# Reshaping a nanobody against the HPr-like protein Crh

Target, Crh from Bacillaceae: MVEKTVVVGVEPGLQASAAAGFVQKANSFAAEIFLEKNNRRVNAKSIMGLLSLAVASGETVTLIGDGADDQAGIDALTAFLTEPTKV

Starting nanobody: QVQLVESGGGLVQPGGRLRLSCAASGFTFSIAMMQWYRQSPGTERELVAAIVLKINNPDYGDSVKGRFTISRDNAKTTVYLEMNSLKPEDTATYYCSASVGVNNYWGRGTQVTVSS

Structure prediction before any mutation:
């Protein structure tokens, strides 16, 4: 199991295509992956769950991975969350 | 220009079914996230179903799971909401939404009324 706290850098946050892209990347890993904000935890592979958190740029969230490729998954999603949106 | 045109709303009795359509144009359909929202007077807008088209990943709000199905027709660039076992609580204006890049687009809505 891997836990990592991340400050969201992607603009405008996890909404619209950014949320869709995050879910797509999360779904490419076999591990269970969760995203937590303010003691609310959702399945990172669920677009409805992800949108329900309303994660904005500059907010702090926790990634939780559990499974065979959990470290790789958390590393990739951390990079997704902290990299600026491509212009 | 992005256009989202909803159709298929109407009046139906409890236990009935309807299929809403959202015809989309003006953007690359296959990479969009398509969403259905609903809102009744005096309430907040509720996200009822969404699909990430690239990975064909549908998802539903708890209040409609098992009763509603979101689907797509790529050839017609159309998303559907099949609504079964309709209840008076499902009465609302239903909006189609498309998320493409950093932009969100909205249709004008279609009314669904479930009443005896």
């Amino acid at each position: 199991m891997v836990e990592k706290t991340v400050v969201v850098g992607v603009e405008p946050g996890l909404q619209a295509s950014a949320a869709a892209g995050f879910v797509q990347k999360a779904n490419s890993f076999a591990a269970e992956i969760f995203l937590e904000k303010n003691n609310r935890r959702v399945n990172a592979k669920s677009i409805m769950g992800l949108l329900s958190l309303a994660v904005a740029s500059g907010e702090t969230v926790t990634l939780i991975g559990d499974g065979a490729d959990d470290q790789a998954g958390i590393d990739a999603l951390t990079a997704f969350l902290t990299e600026p949106t491509k212009v | 220009q992005v256009q989202l045109v909803e159709s298929g709303g109407g009046l139906v009795q409890p236990g009935g079914r309807l299929r809403l359509s959202c015809a989309a144009s003006g953007f690359t359909f296959s990479i969009a996230m398509m969403q259905w929202y609903r809102q009744s007077p005096g309430t907040e807008r509720e996200l009822v179903a969404a699909i990430v088209l690239k990975i064909n990943n549908p998802d539903y709000g708890d209040s409609v799971k098992g009763r509603f199905t979101i689907s797509r027709d790529n050839a017609k660039t159309t998303v559907y909401l099949e609504m079964n076992s309709l209840k008076p609580e499902d009465t609302a204006t239903y909006y189609c939404s498309a998320s493409v890049g950093v932009n969100n687009y909205w249709g004008r809505g279609t009314q669904v009324t479930v009443s005896s």

Residues are numbered sequentially along each chain, not by an antibody scheme. No binder here was made or tested; all structures and binding effects were computed.

The site on Crh was largely helical. One stretch offered Ala16, Ser17, Ala20, Val23, Gln24 and Asn27, and another ran from loop residues Lys45 and Ser46 into Ile47, Met48 and Leu51. The nanobody met it with Met33 in CDR1, Leu47 in the framework, Val52, Lys54, Ile55 and Asp59 in CDR2, and Ser99 and Gly101 in CDR3.

Each mutant carried one change to the current lead, initially the starting nanobody, and was compared with that lead.

## K54D

The first mutant, K54D, was predicted to reduce binding. Lys54 had rested against the target's Gln24, and with aspartate no reliable complex emerged. Aspartate is shorter and oppositely charged, so either lost reach or the charge reversal could have been responsible. The lysine stayed.

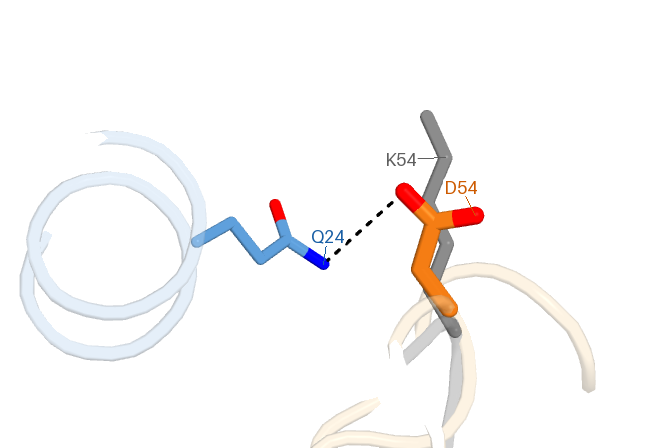
K54D beside Gln24 of Crh, with the old side chain gray, the new one orange and target residues blue. The close-ups each come from a single predicted structure, whose polar contacts are dashed; the text counts only contacts that most of the models share.

## V52I

For V52I, the prediction against Crh was favorable. Val52 had touched the target's Ala20, Gln24 and Ile47; isoleucine exchanged Gln24 for Val23. The binder's Asp59 also gained a hydrogen bond to the backbone of the target's Ile47. One extra carbon probably let this branched side chain fit the hydrophobic surface more closely. This mutant became the current lead.

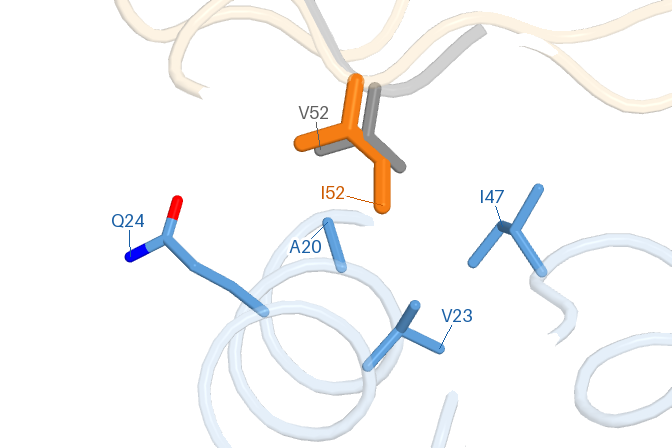
V52I with target residues Ala20, Val23, Gln24 and Ile47.

## D59N

According to the prediction, D59N made the binder far worse at holding Crh. Asp59 had hydrogen-bonded to the target's Ser46 and to the backbone of Ile47 and Met48, whereas the mutant could not be placed with confidence. Backbone NH groups at the start of a helix often welcome a carboxylate, which may explain why a neutral amide of similar size was no substitute. Asp59 was kept.

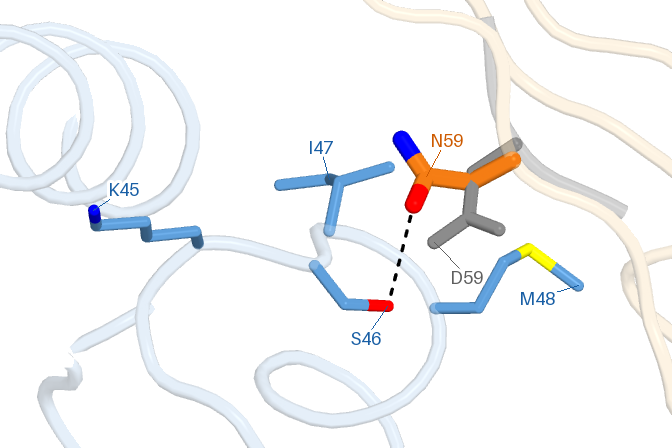
D59N with target residues Lys45, Ser46, Ile47 and Met48.

## I52Y

I52Y was expected to leave the binder far less potent than the current lead. Ile52 had nestled against the target's Ala20, Val23 and Ile47, but tyrosine gave no dependable binding geometry. Its rigid ring and polar tip were probably too much for a spot suited to a compact aliphatic group. The change was dropped.

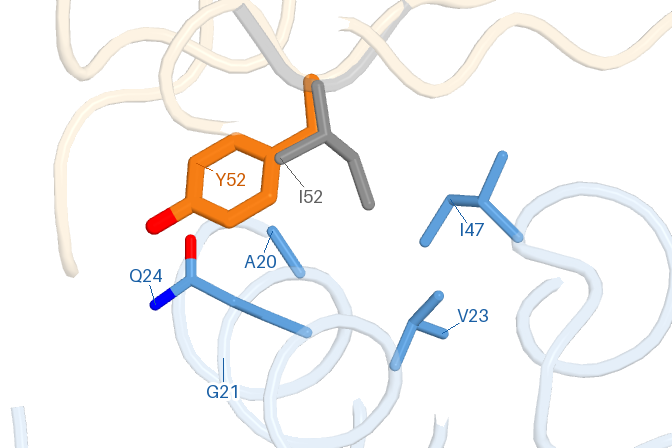
I52Y laid onto the earlier design's pose, with target residues Ala20, Gly21, Val23, Gln24 and Ile47.

## N57H

Next came N57H, with essentially no predicted effect on binding. Asn57 had only grazed the target's Val23, Asn27 and Lys45. Histidine leaned on Val23 and Ile47 and hydrogen-bonded to the backbone of Lys45 and Ile47. New hydrogen bonds need not bring a net gain, perhaps because polar groups must shed water to form them. The current lead stood.

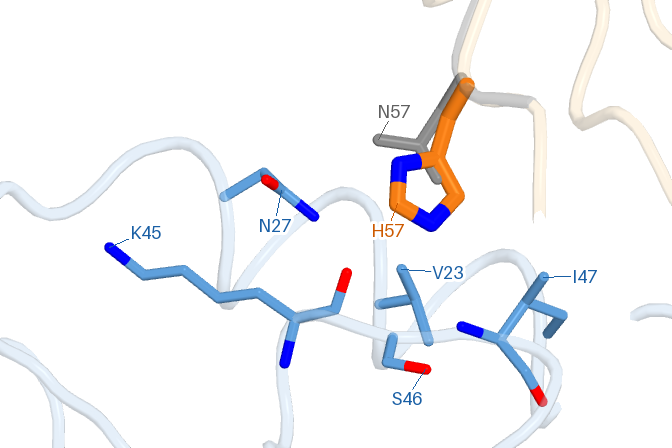
N57H with target residues Val23, Asn27, Lys45, Ser46 and Ile47.

## D59V

The computed effect of D59V was strongly unfavorable. Valine's side chain cannot make the hydrogen bonds that aspartate had formed with the target's Ser46, Ile47 and Met48, and the model found no convincing complex. Hydrophobic neighbors apparently did not make this a place for a hydrophobic residue. Aspartate remained.

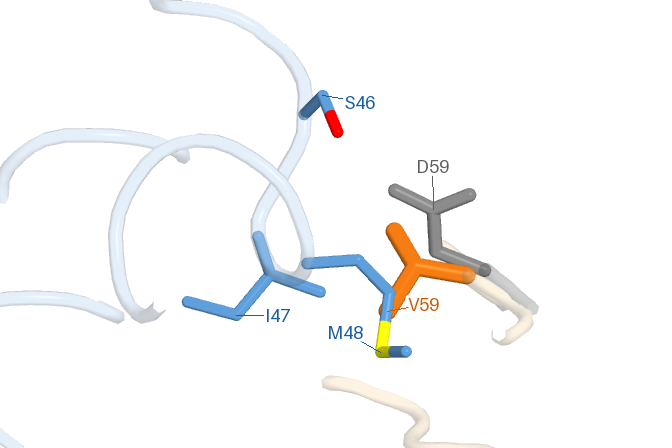
D59V laid onto the earlier design's pose, with target residues Ser46, Ile47 and Met48.

## S99Y

S99Y made the binder worse at holding the target, by the prediction. Ser99 had sat against Ala16 of Crh, and with tyrosine the placement became uncertain. A small residue so close to the target may have had no room to grow into an aromatic ring. Serine was retained.

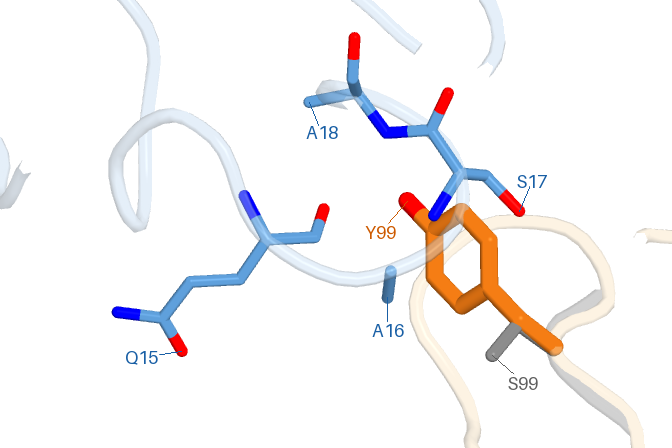
S99Y laid onto the earlier design's pose, with target residues Gln15, Ala16, Ser17 and Ala18.

## G101L

G101L left the binder about as potent as the current lead in the model. Glycine and leucine both hydrogen-bonded to the target's Ser17 through their backbone, an interaction that needs no particular side chain. Leucine added no contact and was not carried forward.

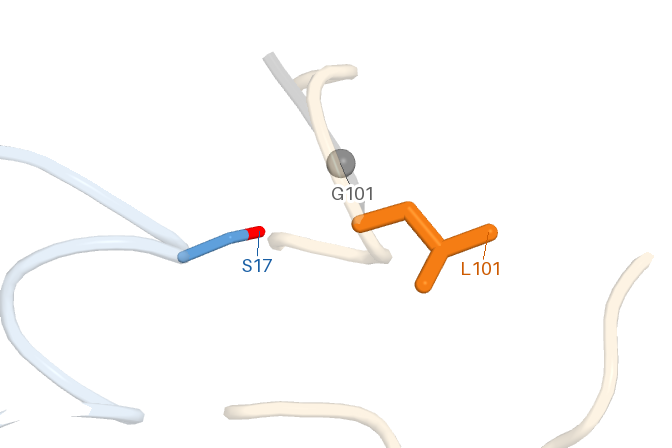
G101L beside the target's Ser17.

## N104S

With N104S in CDR3, the predicted call was little change in binding. Asparagine and serine alike merely brushed the target's Ala16. Exchanging small polar residues at the fringe of the interface apparently put little at stake, and Asn104 stayed.

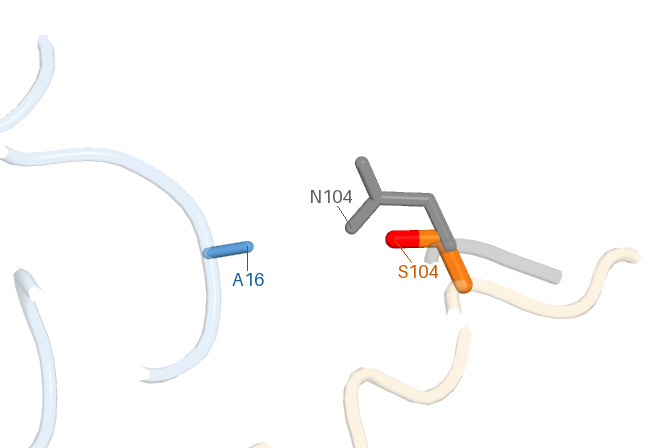
N104S near the target's Ala16.

## K54R

K54R was computed to be roughly neutral toward Crh. Arginine lay against the target's Gln24 just as lysine had. Together with K54D, this suggested a preference for a long, positively charged side chain, without separating length from charge. The current lead kept Lys54.

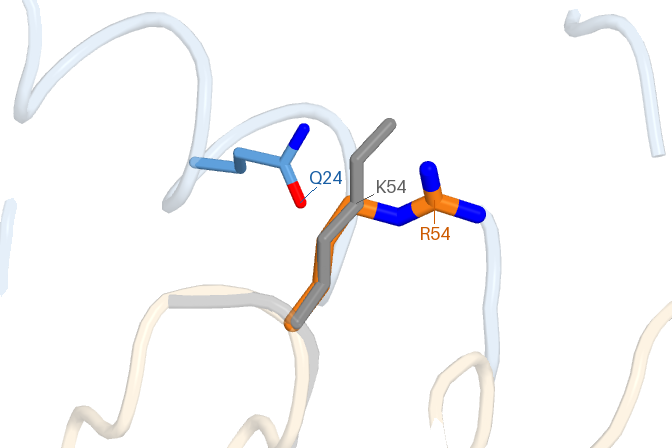
K54R beside the target's Gln24.

## I52P

According to the prediction, I52P greatly weakened the binder's hold. No trustworthy complex replaced the one in which Ile52 met the target's Ala20, Val23 and Ile47. Proline has less reach, lacks a backbone NH and restricts the chain, so it may have distorted CDR2 as well as leaving a gap. It was discarded.

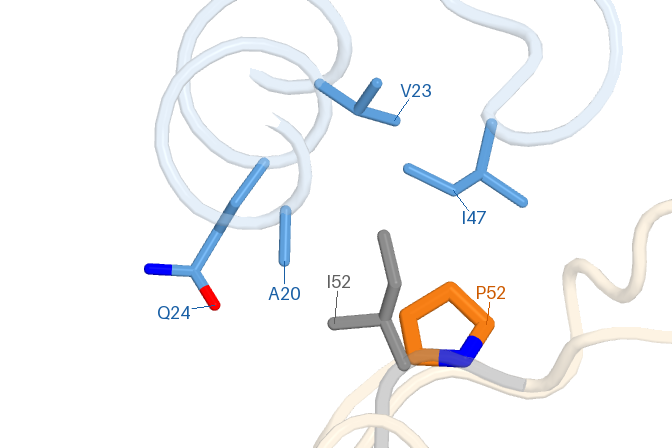
I52P laid onto the earlier design's pose, with target residues Ala20, Val23, Gln24 and Ile47.

## I55L

I55L was expected to render the binder less potent than the current lead. Ile55 had lain across the target's Gln24 and Asn27, while the leucine mutant had no well-defined placement. The two are isomers, so shape probably mattered more than hydrophobicity: isoleucine branches closer to the backbone. Ile55 was kept.

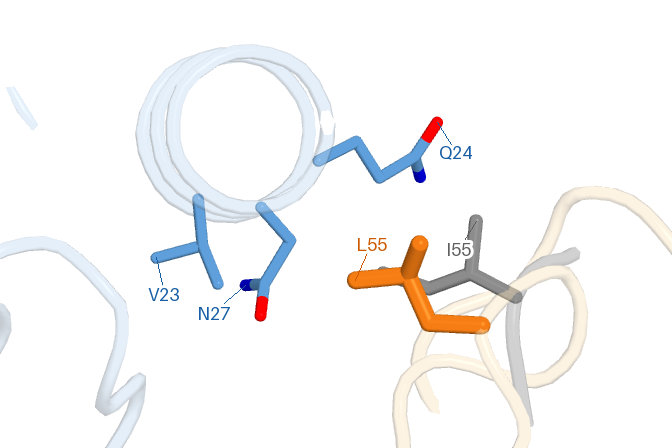
I55L with target residues Val23, Gln24 and Asn27.

## V100F

For V100F, the calculation called binding about unchanged. Valine had made only glancing contact with the target's Ser17, and phenylalanine did no more. The ring seemingly found no surface to cover, so the change was not adopted.

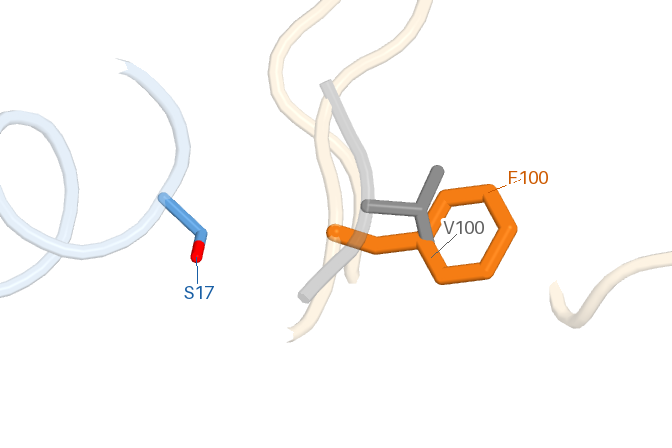
V100F near the target's Ser17.

## D59E

D59E had no clear effect on predicted binding to Crh. Glutamate preserved the hydrogen bonds to the target's Ser46 and the backbone of Ile47 and Met48, and also pressed against Ser46. Set beside asparagine and valine, it pointed to the carboxylate as the important feature, with some latitude in length. The current lead retained Asp59.

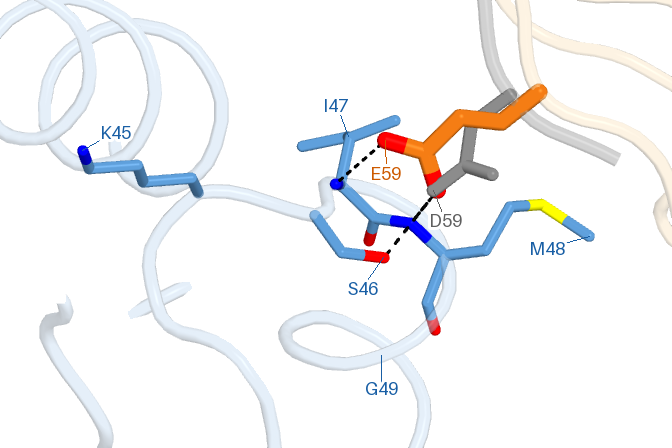
D59E with target residues Lys45, Ser46, Ile47, Met48 and Gly49.

## M33F

The prediction made M33F far better at holding the target. Phenylalanine touched the same Crh residues as methionine, Ala16, Ala20 and Ile47, while the binder's Ile52 lost its contact with Ile47. The list of partners therefore did not explain the gain. Plausibly, a flat, rigid ring covered the small alanines more fully than flexible methionine did. This mutant became the current lead.

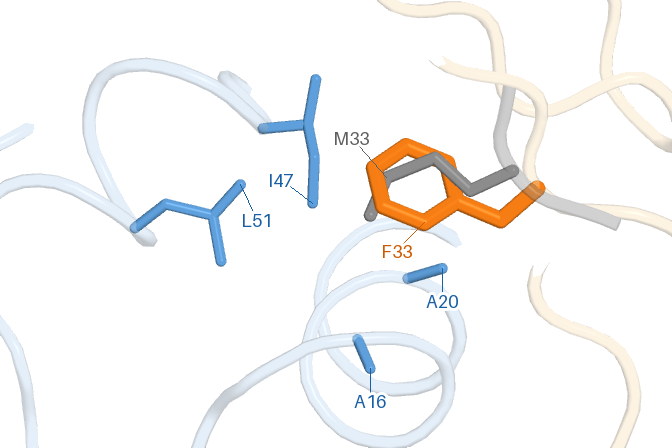
M33F with target residues Ala16, Ala20, Ile47 and Leu51.

## A32S

Relative to the current lead, A32S was modelled as less potent. Neither alanine nor serine at this CDR1 position made a lasting contact with Crh, and neighboring Phe33 even gained one with the target's Leu51. The contacts did not account for the loss, though an indirect effect on the loop was possible. Ala32 stayed.

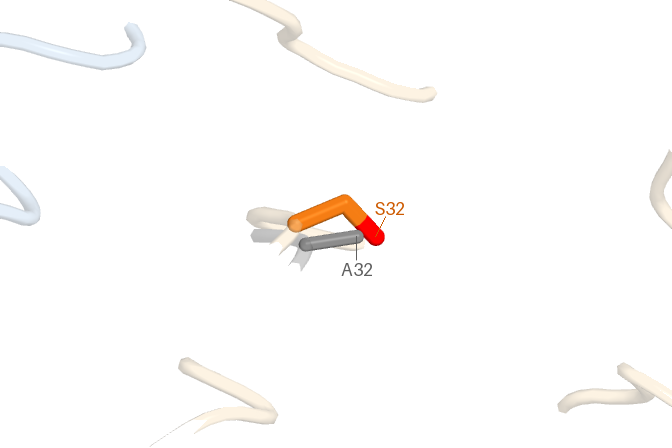
A32S, with no target residue close enough to be drawn.

## N57L

N57L was predicted to enhance binding. Like asparagine, leucine only skimmed the target's Val23, Asn27 and Lys45, so the contacts offered no clear reason. A nonpolar side chain may have been easier to hold beside Val23 than asparagine or histidine, although histidine had been tested before Phe33 was in place. The change was carried forward.

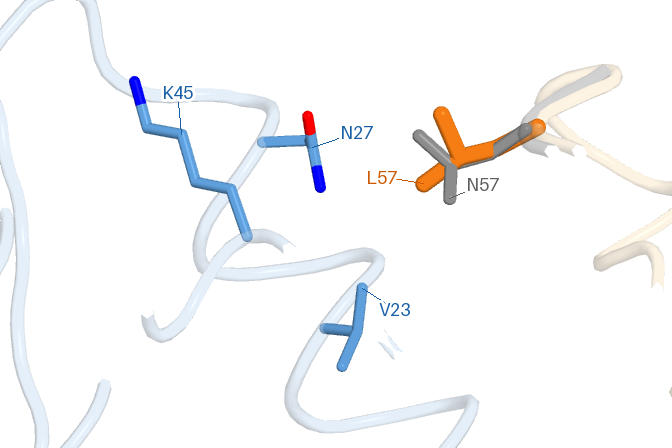
N57L with target residues Val23, Asn27 and Lys45.

## The resulting nanobody

The best design overall combined V52I, M33F and N57L: QVQLVESGGGLVQPGGRLRLSCAASGFTFSIAFMQWYRQSPGTERELVAAIILKINLPDYGDSVKGRFTISRDNAKTTVYLEMNSLKPEDTATYYCSASVGVNNYWGRGTQVTVSS

It was predicted to bind far better than the starting nanobody, with a confidently modelled interface. In that model, Ile52 again touched the target's Ile47, and the binder's Val102 reached the target's Val87.

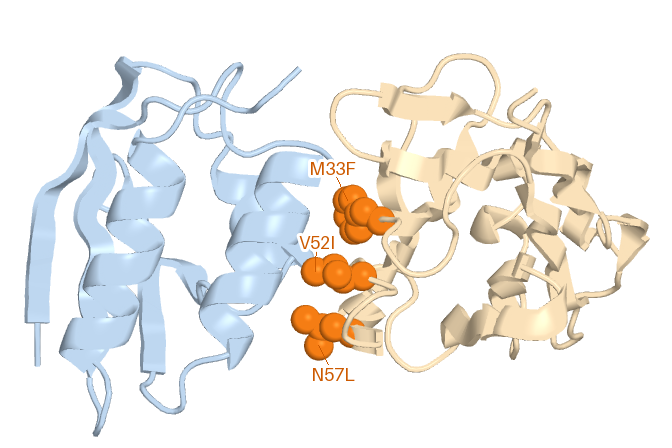
The whole final complex, with Crh pale blue, the nanobody pale orange and side chains that differ from the start as orange spheres.

## What Crh wants from a binder

The predictions favored close hydrophobic coverage of the target's Ala16, Ala20, Val23 and Ile47, supplied by phenylalanine at binder position 33 and isoleucine at 52. They also favored a carboxylate at 59, either aspartate or glutamate, facing the target's Ser46 and the adjoining backbone.

Around this core, they favored lysine or arginine at binder position 54 and isoleucine at 55, both against the target's Gln24. Leucine at 57 and alanine at 32 were preferred for less evident reasons. In CDR3, small Ser99 suited the approach to the target's Ala16, while backbone hydrogen bonds engaged Ser17; the changes tried at binder positions 100, 101 and 104 made little difference.

The changes to avoid, by these predictions, were above all loss of the carboxylate at 59 and tyrosine or proline at 52, followed by aspartate at 54, leucine at 55, tyrosine at 99 and serine at 32.